Interviewer: The target is the light-independent protochlorophyllide reductase iron-sulfur ATP-binding protein from Heliobacterium modesticaldum, and the binder is a 63-residue minibinder.

Target sequence: MIIAVYGKGGVGKSTTTSNLAVAIAKTGRRVLQIGCDPKSDSTFTIAGRMIPTVVEILDKFNYHYESIEPDDLVVQGYAGVCVVETGGPPAGSGCGGYVVGETVKLLEKLDIMRQYDVILFDVLGDVVCGGFATPLQYADLACIVSSNDFDALFAANRICESIVEKNASGYDVKLAGVIGNRCDQVDLLETFTRRIEAPLMGVVPRNEEVRQSRVKGYTLFELEEMGEPVSEMTGEFRKMAAYLLSQPDGVVPNAVGTREMFELFRGEDLPWKGSNGKTAASTPSVP

Starting design: MKFDDDLSEDSFPFKFLLFAYRLHTGNSTSPEALRKFRKYLKEDYGDYLSDEFTEKLIEYIRR

A model of the two together, with the target as the first chain:
């Protein structure tokens, strides 16, 4: 089963993907996580360190990929989760999507992906650059990680548009759902997921332990083993893992137009600044 | 937006797309393999890759 996890930069996508990978691996499945973000930090908490990227290994072999063995690319980490980082082009070289696209095809050529029961792509949500859409060509299911804000949901909708386009081009990938991350409130997420006709498949609250896990290089499951009070959050990841492992059919999302995105949240029941019953006049009630 | 304003054989895009050629074609230089690869680059990367860059890459492969 191949799952592509997408999200705008800064929403906690890599942390979410890593904790989901561990939750799946703890059910006894062989799991591969592939970091498809040029920042190359997708796999940090699973590996416990930064690992060499596919681009760096290719450069070491002077791009003679025939000399590369799977063990040159794959690192085994926590809970037996195996990881790969694609890497990206040199800084300032424009769109990195072609690097991600070709490195994923290399992993297929080397027969790496067939050795695992579950593959998670952790993908930068910039699907406008075509190579970042390549994981959708291999995926059975997509997940979208978002926070509860317009900018994150605007990016989520572009990912939905790519899923629609891939289905129109004959690919079978479906959206499993949206994952709310760093969410104390879910009103915009619920409005969006209802509009696109897709599940809100999990919600992870804003939490200092989640932030600290990233900084310290630990997954939430490692923090739980150390006695940290994270069982509500690891429980949420176990539920999402069980949902994905049930192999839901998913949906082709009802992606919205750009103008409709701006209108979708107009008149949302967001608190006005100072809305605790005060008006400029503070007068009750003479119509 | 194009990322290939330098046609240098030492540039990262040139070296990396040469790797992509080897990956997709098994290093074949047959006219059919070269036509298929040219089409692939245009379809997947035509928004970022000029025809001039593509033809220089193909000429290098034929050498």
């Amino acid at each position: 089963m191949i799952i592509a996890v997408y999200g705008k930069g800064g929403v906690g996508k890599s942390t979410t993907t890593s904790n989901l990978a561990v939750a799946i691996a703890k059910t006894g499945r062989r799991v591969l996580q592939i970091g498809c973000d040029p920042k190359s930090d997708s796999t940090f908490t699973i590996a416990g360190r930064m690992i060499p990227t596919v681009v760096e290994i290719l450069d070491k072999f002077n791009y003679h990929y025939e000399s590369i063995e799977p063990d040159d690319l794959v690192v085994q980490g926590y809970a037996g989760v195996c990881v790969v980082e694609t890497g990206g082009p040199p800084a300032g070289s424009g769109c990195g999507g072609y690097v991600v696209g070709e490195t994923v095809k290399l992993l297929e050529k080397l027969d790496i992906m067939r050795q695992y029961d579950v593959i998670l792509f952790d993908v930068l949500g910039d699907v406008v650059c075509g190579g970042f859409a390549t994981p959708l060509q291999y995926a059975d299911l997509a997940c979208i990680v978002s926070s509860n804000d317009f900018d994150a949901l605007f990016a989520a909708n572009r990912i939905c548009e790519s899923i629609v386009e891939k289905n129109a081009s004959g690919y079978d990938v479906k959206l499993a759902g949206v994952i709310g991350n760093r969410c104390d409130q879910v009103d915009l997420l619920e409005t969006f997921t209802r509009r696109i006709e897709a599940p809100l498949m999990g919600v992870v609250p804003r939490n200092e332990e989640v932030r600290q896990s990233r900084v310290k290089g630990y997954t939430l499951f490692e923090l739980e083993e150390m006695g940290e009070p994270v069982s509500e959050m690891t429980g949420e990841f176990r539920k999402m893992a069980a949902y994905l492992l049930s192999q839901p059919d998913g949906v082709v999302p009802n992606a919205v137009g750009t103008r409709e995105m701006f209108e979708l949240f107009r008149g949302e029941d967001l608190p006005w600044k100072g809305s605790n019953g005060k008006t400029a006049a503070s007068t009750p009630s003479v119509p | 937006m194009k990322f290939d304003d330098d046609l240098s054989e030492d540039s990262f895009p040139f070296k990396f797309l040469l790797f992509a050629y080897r990956l997709h074609t098994g290093n074949s230089t047959s006219p059919e393999a070269l036509r298929k690869f040219r089409k692939y680059l245009k379809e997947d990367y035509g928004d970022y890759l000029s025809d001039e860059f593509t033809e220089k890459l193909i000429e290098y492969i034929r050498r």

How does the design sit?

Designer: Its first helix lays F12, F16, F19 and L23 along a largely hydrophobic target surface that includes Y63, Y65, Y98, V99 and L106. Its second helix brings Y40, D44 and Y45 to the target's E102 and K105. Every structure and binding outcome here is computed, not measured.

Interviewer: In which direction does L57→I, in the binder's third helix, push predicted binding?

Designer: Nowhere; it stays about level. Neither side chain makes steady target contact, though the binder's L17 now touches the target's Y98. The starting design remains the parent.

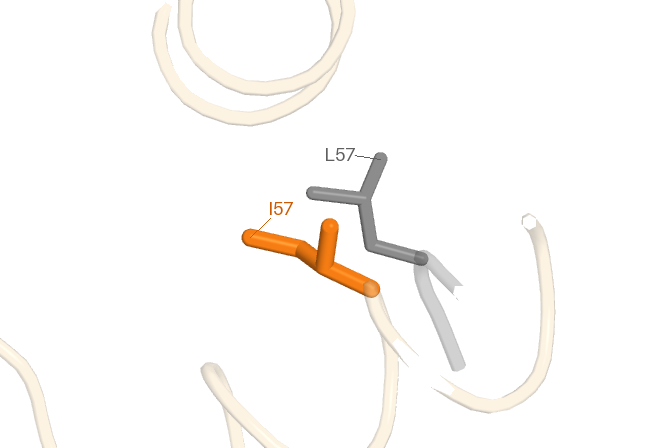
L57→I, with no target residue near enough to draw; close-ups show old side chains in gray, new ones in orange and target residues in blue. Dashes in these pictures mark polar contacts in a single prediction; only those that persist from model to model count as bonds in the text.

Interviewer: Claim: H24→N, in the first helix, makes a better binder than the parent. Agree or disagree?

Designer: Disagree; it's predicted to be about equal. Asparagine keeps histidine's hydrogen bond to the target's E102, which may be what matters here. Contact with the target's K105 goes, as does the salt bridge from the binder's D44, at little apparent cost. The parent stays.

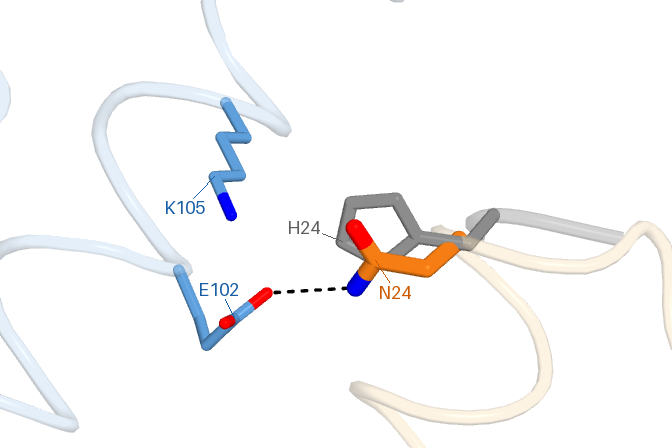
H24→N beside the target's E102 and K105.

Interviewer: Is binding worse or better with F12→I, earlier in that helix?

Designer: Far worse, in the prediction. The phenylalanine ring spans the target's V55, P89, P90, Y98 and V99, whereas isoleucine reaches only P90. Being hydrophobic is apparently not enough without the ring's breadth.

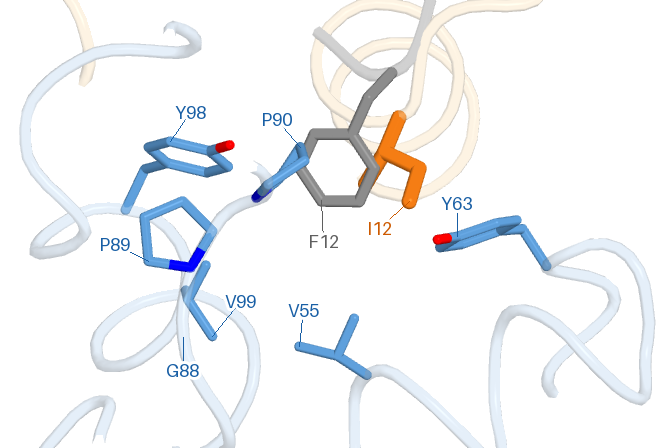
F12→I with the target's V55, P89, P90, Y98 and V99.

Interviewer: Which way does R22→K, also in the first helix, move binding?

Designer: Upward, as modelled. Arginine hydrogen-bonds to the backbone of the target's Y63, and its own backbone bonds to Y65. Lysine gives up those bonds but still rests against Y65 and forms a salt bridge with E66, which plausibly repays the loss. The binder's L17 also meets the target's Y98. This mutant becomes the parent.

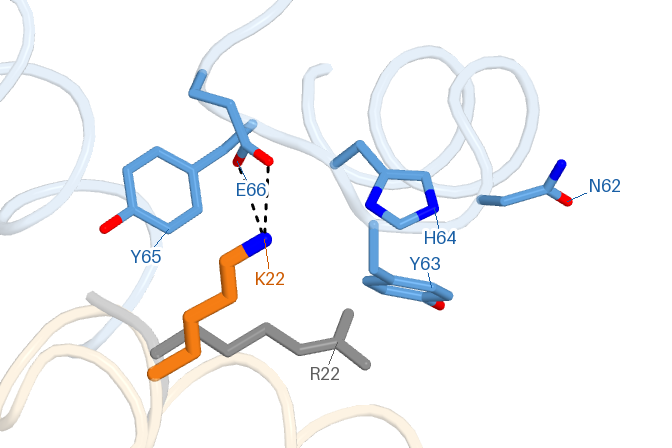
R22→K near the target's Y63, Y65 and E66.

Interviewer: Claim: its neighbor's mutation, L23→I, improves on the new parent. Agree?

Designer: Disagree; predicted binding is worse. Leucine lies against the target's Y65, K105, L106 and K109. Isoleucine, which branches closer to the backbone, loses the lysines, suggesting that shape matters even at equal size.

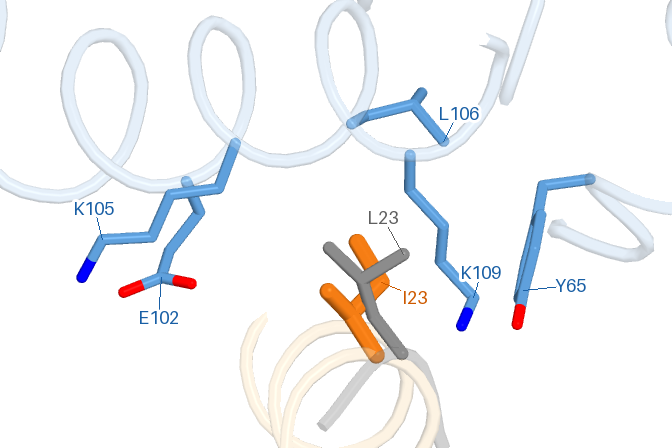
L23→I among the target's Y65, K105, L106 and K109.

Interviewer: Is binding worse or better with H24→E?

Designer: Worse, by the prediction. Glutamate gains a salt bridge with the target's K105, but replaces the hydrogen bond to E102 with a negative charge close to that acid. Since neutral asparagine is tolerated, repulsion is the likely cause.

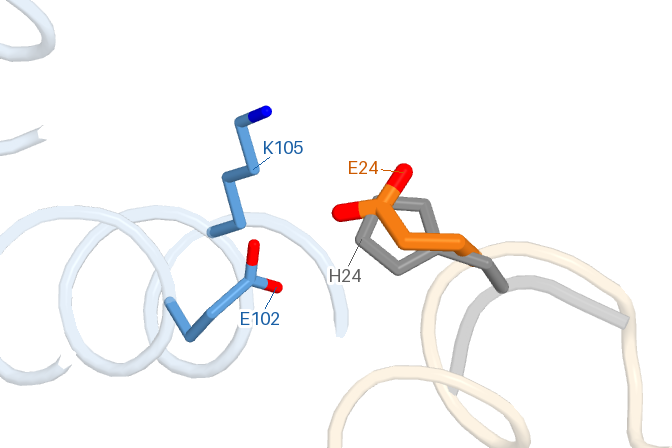
H24→E beside the target's E102 and K105.

Interviewer: Where does L57→I push binding now that the parent carries K22?

Designer: Upward, in the model. Position 57 still has no steady target contact. Elsewhere, the binder's Y45 reaches the target's G131, its D47 and Y48 hydrogen-bond to the backbone of G130, and its F16 leaves T103. A subtle repositioning is possible, but the contacts don't explain why the mutation helps only now. It is carried forward.

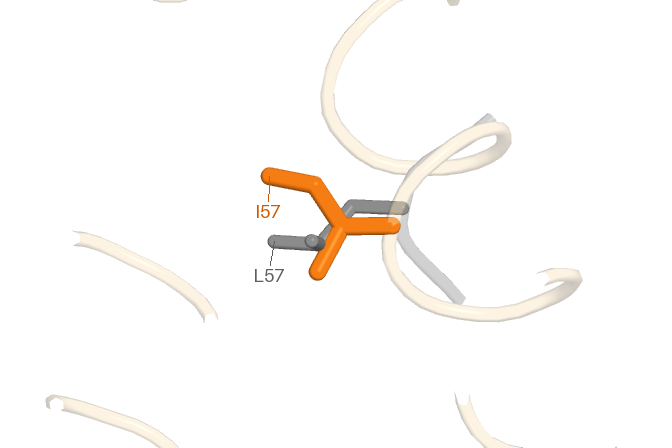
L57→I in the K22 parent, with no target residue close enough to show.

Interviewer: Claim: D44→Q, in the second helix, beats the parent. Agree or disagree?

Designer: Agree, it's expected to bind better. Aspartate's salt bridge with the target's K105 gives way to a hydrogen bond with Q137, while the binder's H24 settles against K105. The longer, neutral side chain may simply reach a better-placed partner. Q44 joins the parent.

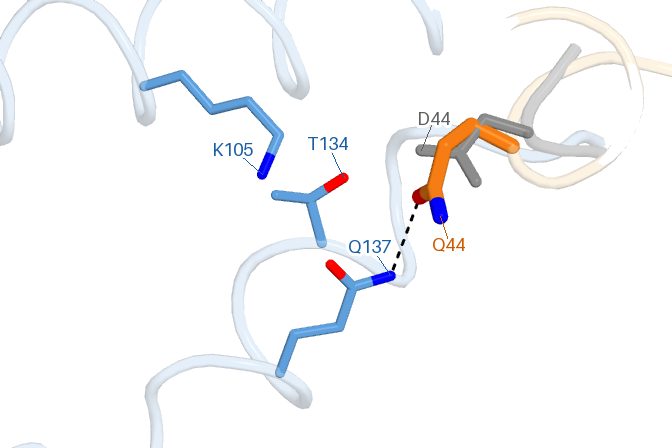
D44→Q with the target's K105, T134 and Q137.

Interviewer: Worse or better with F16→A, midway along the first helix?

Designer: Predicted binding is far worse. Phenylalanine sits among the target's L58, Y63, Y98, V99 and E102. With alanine, the binder can't be placed reliably, so its contacts are unknown. The ring probably serves as a central anchor.

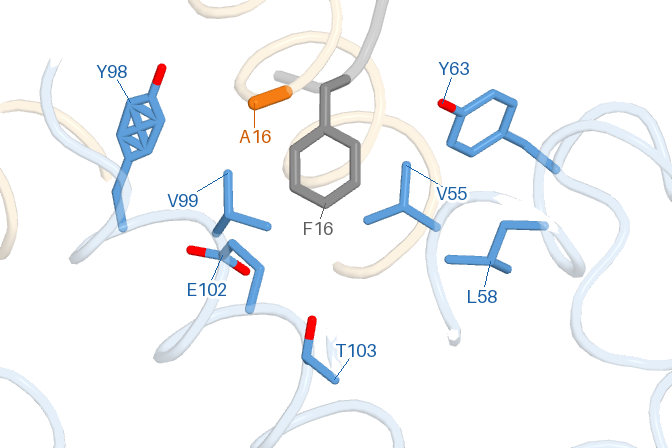
F16→A amid the target's L58, Y63, Y98, V99 and E102.

Interviewer: In which direction does L23→F take binding?

Designer: Sharply downward, as computed. Phenylalanine touches the same target residues as leucine, and the binder's K22 gains a hydrogen bond to the target's H64. However, the binder's F19, H24 and D47 lose their links to L106, K105 and G130, respectively. The bulkier ring seems to unseat other parts of the interface.

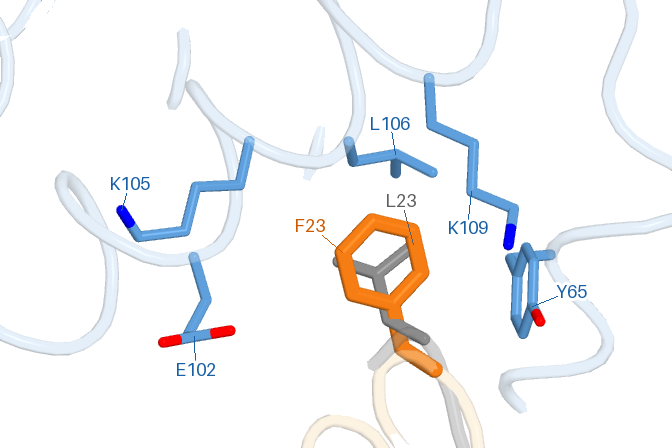
L23→F among the target's Y65, K105, L106 and K109.

Interviewer: Claim: L17→A, in the first helix, binds better than the parent. Agree?

Designer: Disagree; it's predicted to be much worse. Leucine rests against the target's Y98, which alanine only grazes. The binder's F12 and P13 lose Y98 too, and new contacts elsewhere don't compensate. Leucine may brace the surface that cradles this tyrosine.

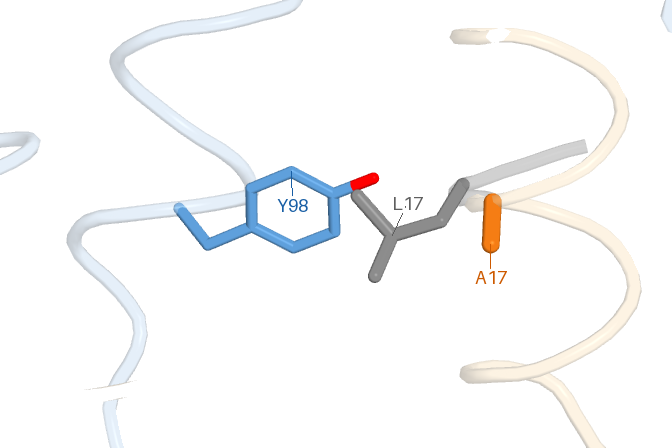
L17→A next to the target's Y98.

Interviewer: Is binding worse or better with Y48→E, in the loop after the second helix?

Designer: Neither; the prediction is about unchanged. Tyrosine touches the target's C95, Y98, C129 and G130, hydrogen-bonding to the backbone of Y98 and G130. Glutamate bonds to the backbone of G97, Y98 and G131, which may offset the missing ring. The parent keeps Y48.

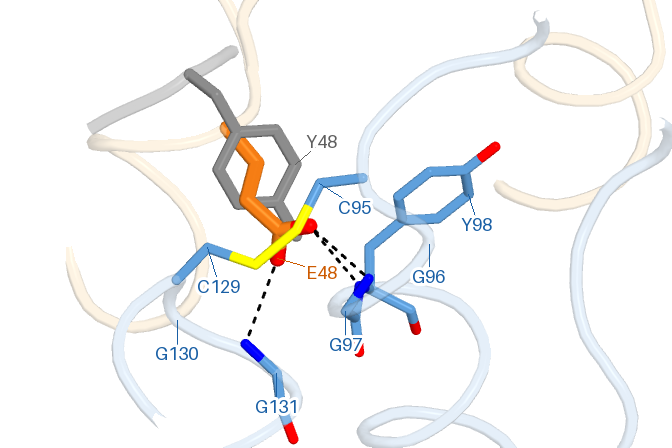
Y48→E by the target's C95, G97, Y98, C129, G130 and G131.

Interviewer: Which way does Y40→L, in the second helix, push binding?

Designer: Far downward, in the prediction. Tyrosine hydrogen-bonds to the target's E102 and leans on it and K105. Leucine has no hydroxyl and just brushes K105. The binder's Q44 and D47 also lose their hydrogen bonds, so the tyrosine may help seat this whole stretch.

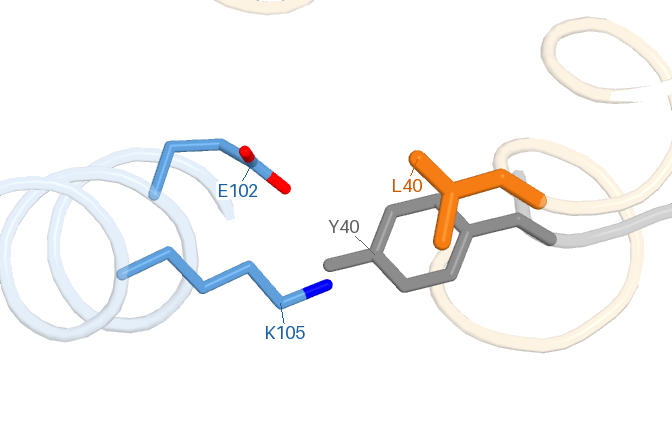
Y40→L beside the target's E102 and K105.

Interviewer: Claim: Y45→V, in the same helix, improves binding. Agree or disagree?

Designer: Disagree; modelled binding is far worse. Tyrosine contacts the target's Y98, G130 and G131 and hydrogen-bonds to E102. Valine keeps only Y98, which the binder's F12 and P13 lose. Both reach and the hydroxyl probably matter, though this mutant can't separate them.

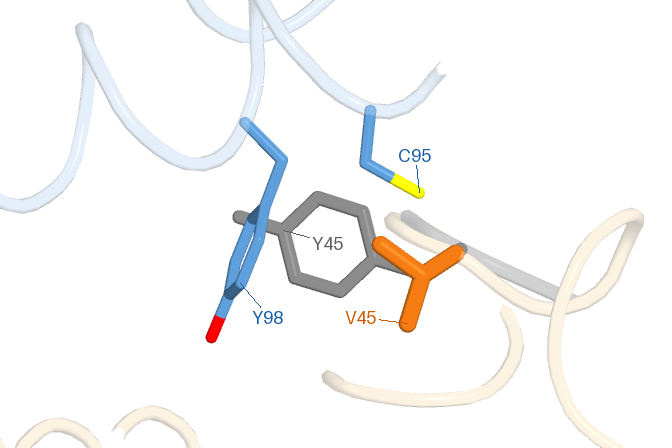
Y45→V near the target's C95 and Y98, with the old binder overlaid on the new pose.

Interviewer: Which design comes out best overall?

Designer: The one carrying R22→K/D44→Q/L57→I. It is predicted to bind far better than the start, with a confidently modelled interface.

Final design: MKFDDDLSEDSFPFKFLLFAYKLHTGNSTSPEALRKFRKYLKEQYGDYLSDEFTEKIIEYIRR

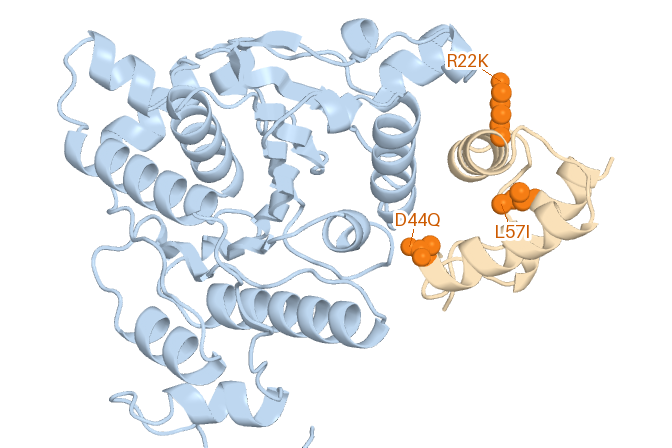
The final complex, with the target in pale blue, the binder in pale orange and side chains that differ from the start as orange spheres.

Interviewer: What does this target want from a binder?

Designer: The predictions favor broad rings at binder positions 12 and 16, leucine at 17 against the target's Y98, and leucine at 23 between its Y65 and L106. Around the target's E102, they favor tyrosines at 40 and 45 and a neutral hydrogen-bond donor at 24. Lysine at 22 suits the target's E66, and glutamine at 44 suits its Q137. Position 48 accepts tyrosine or glutamate bonding to the target's backbone, while isoleucine at 57 helps only in the K22 background.

They disfavor shrinking the hydrophobic and aromatic anchors, changing the shape or bulk at 23, and placing an acid at 24 beside the target's E102, even when it gains a salt bridge.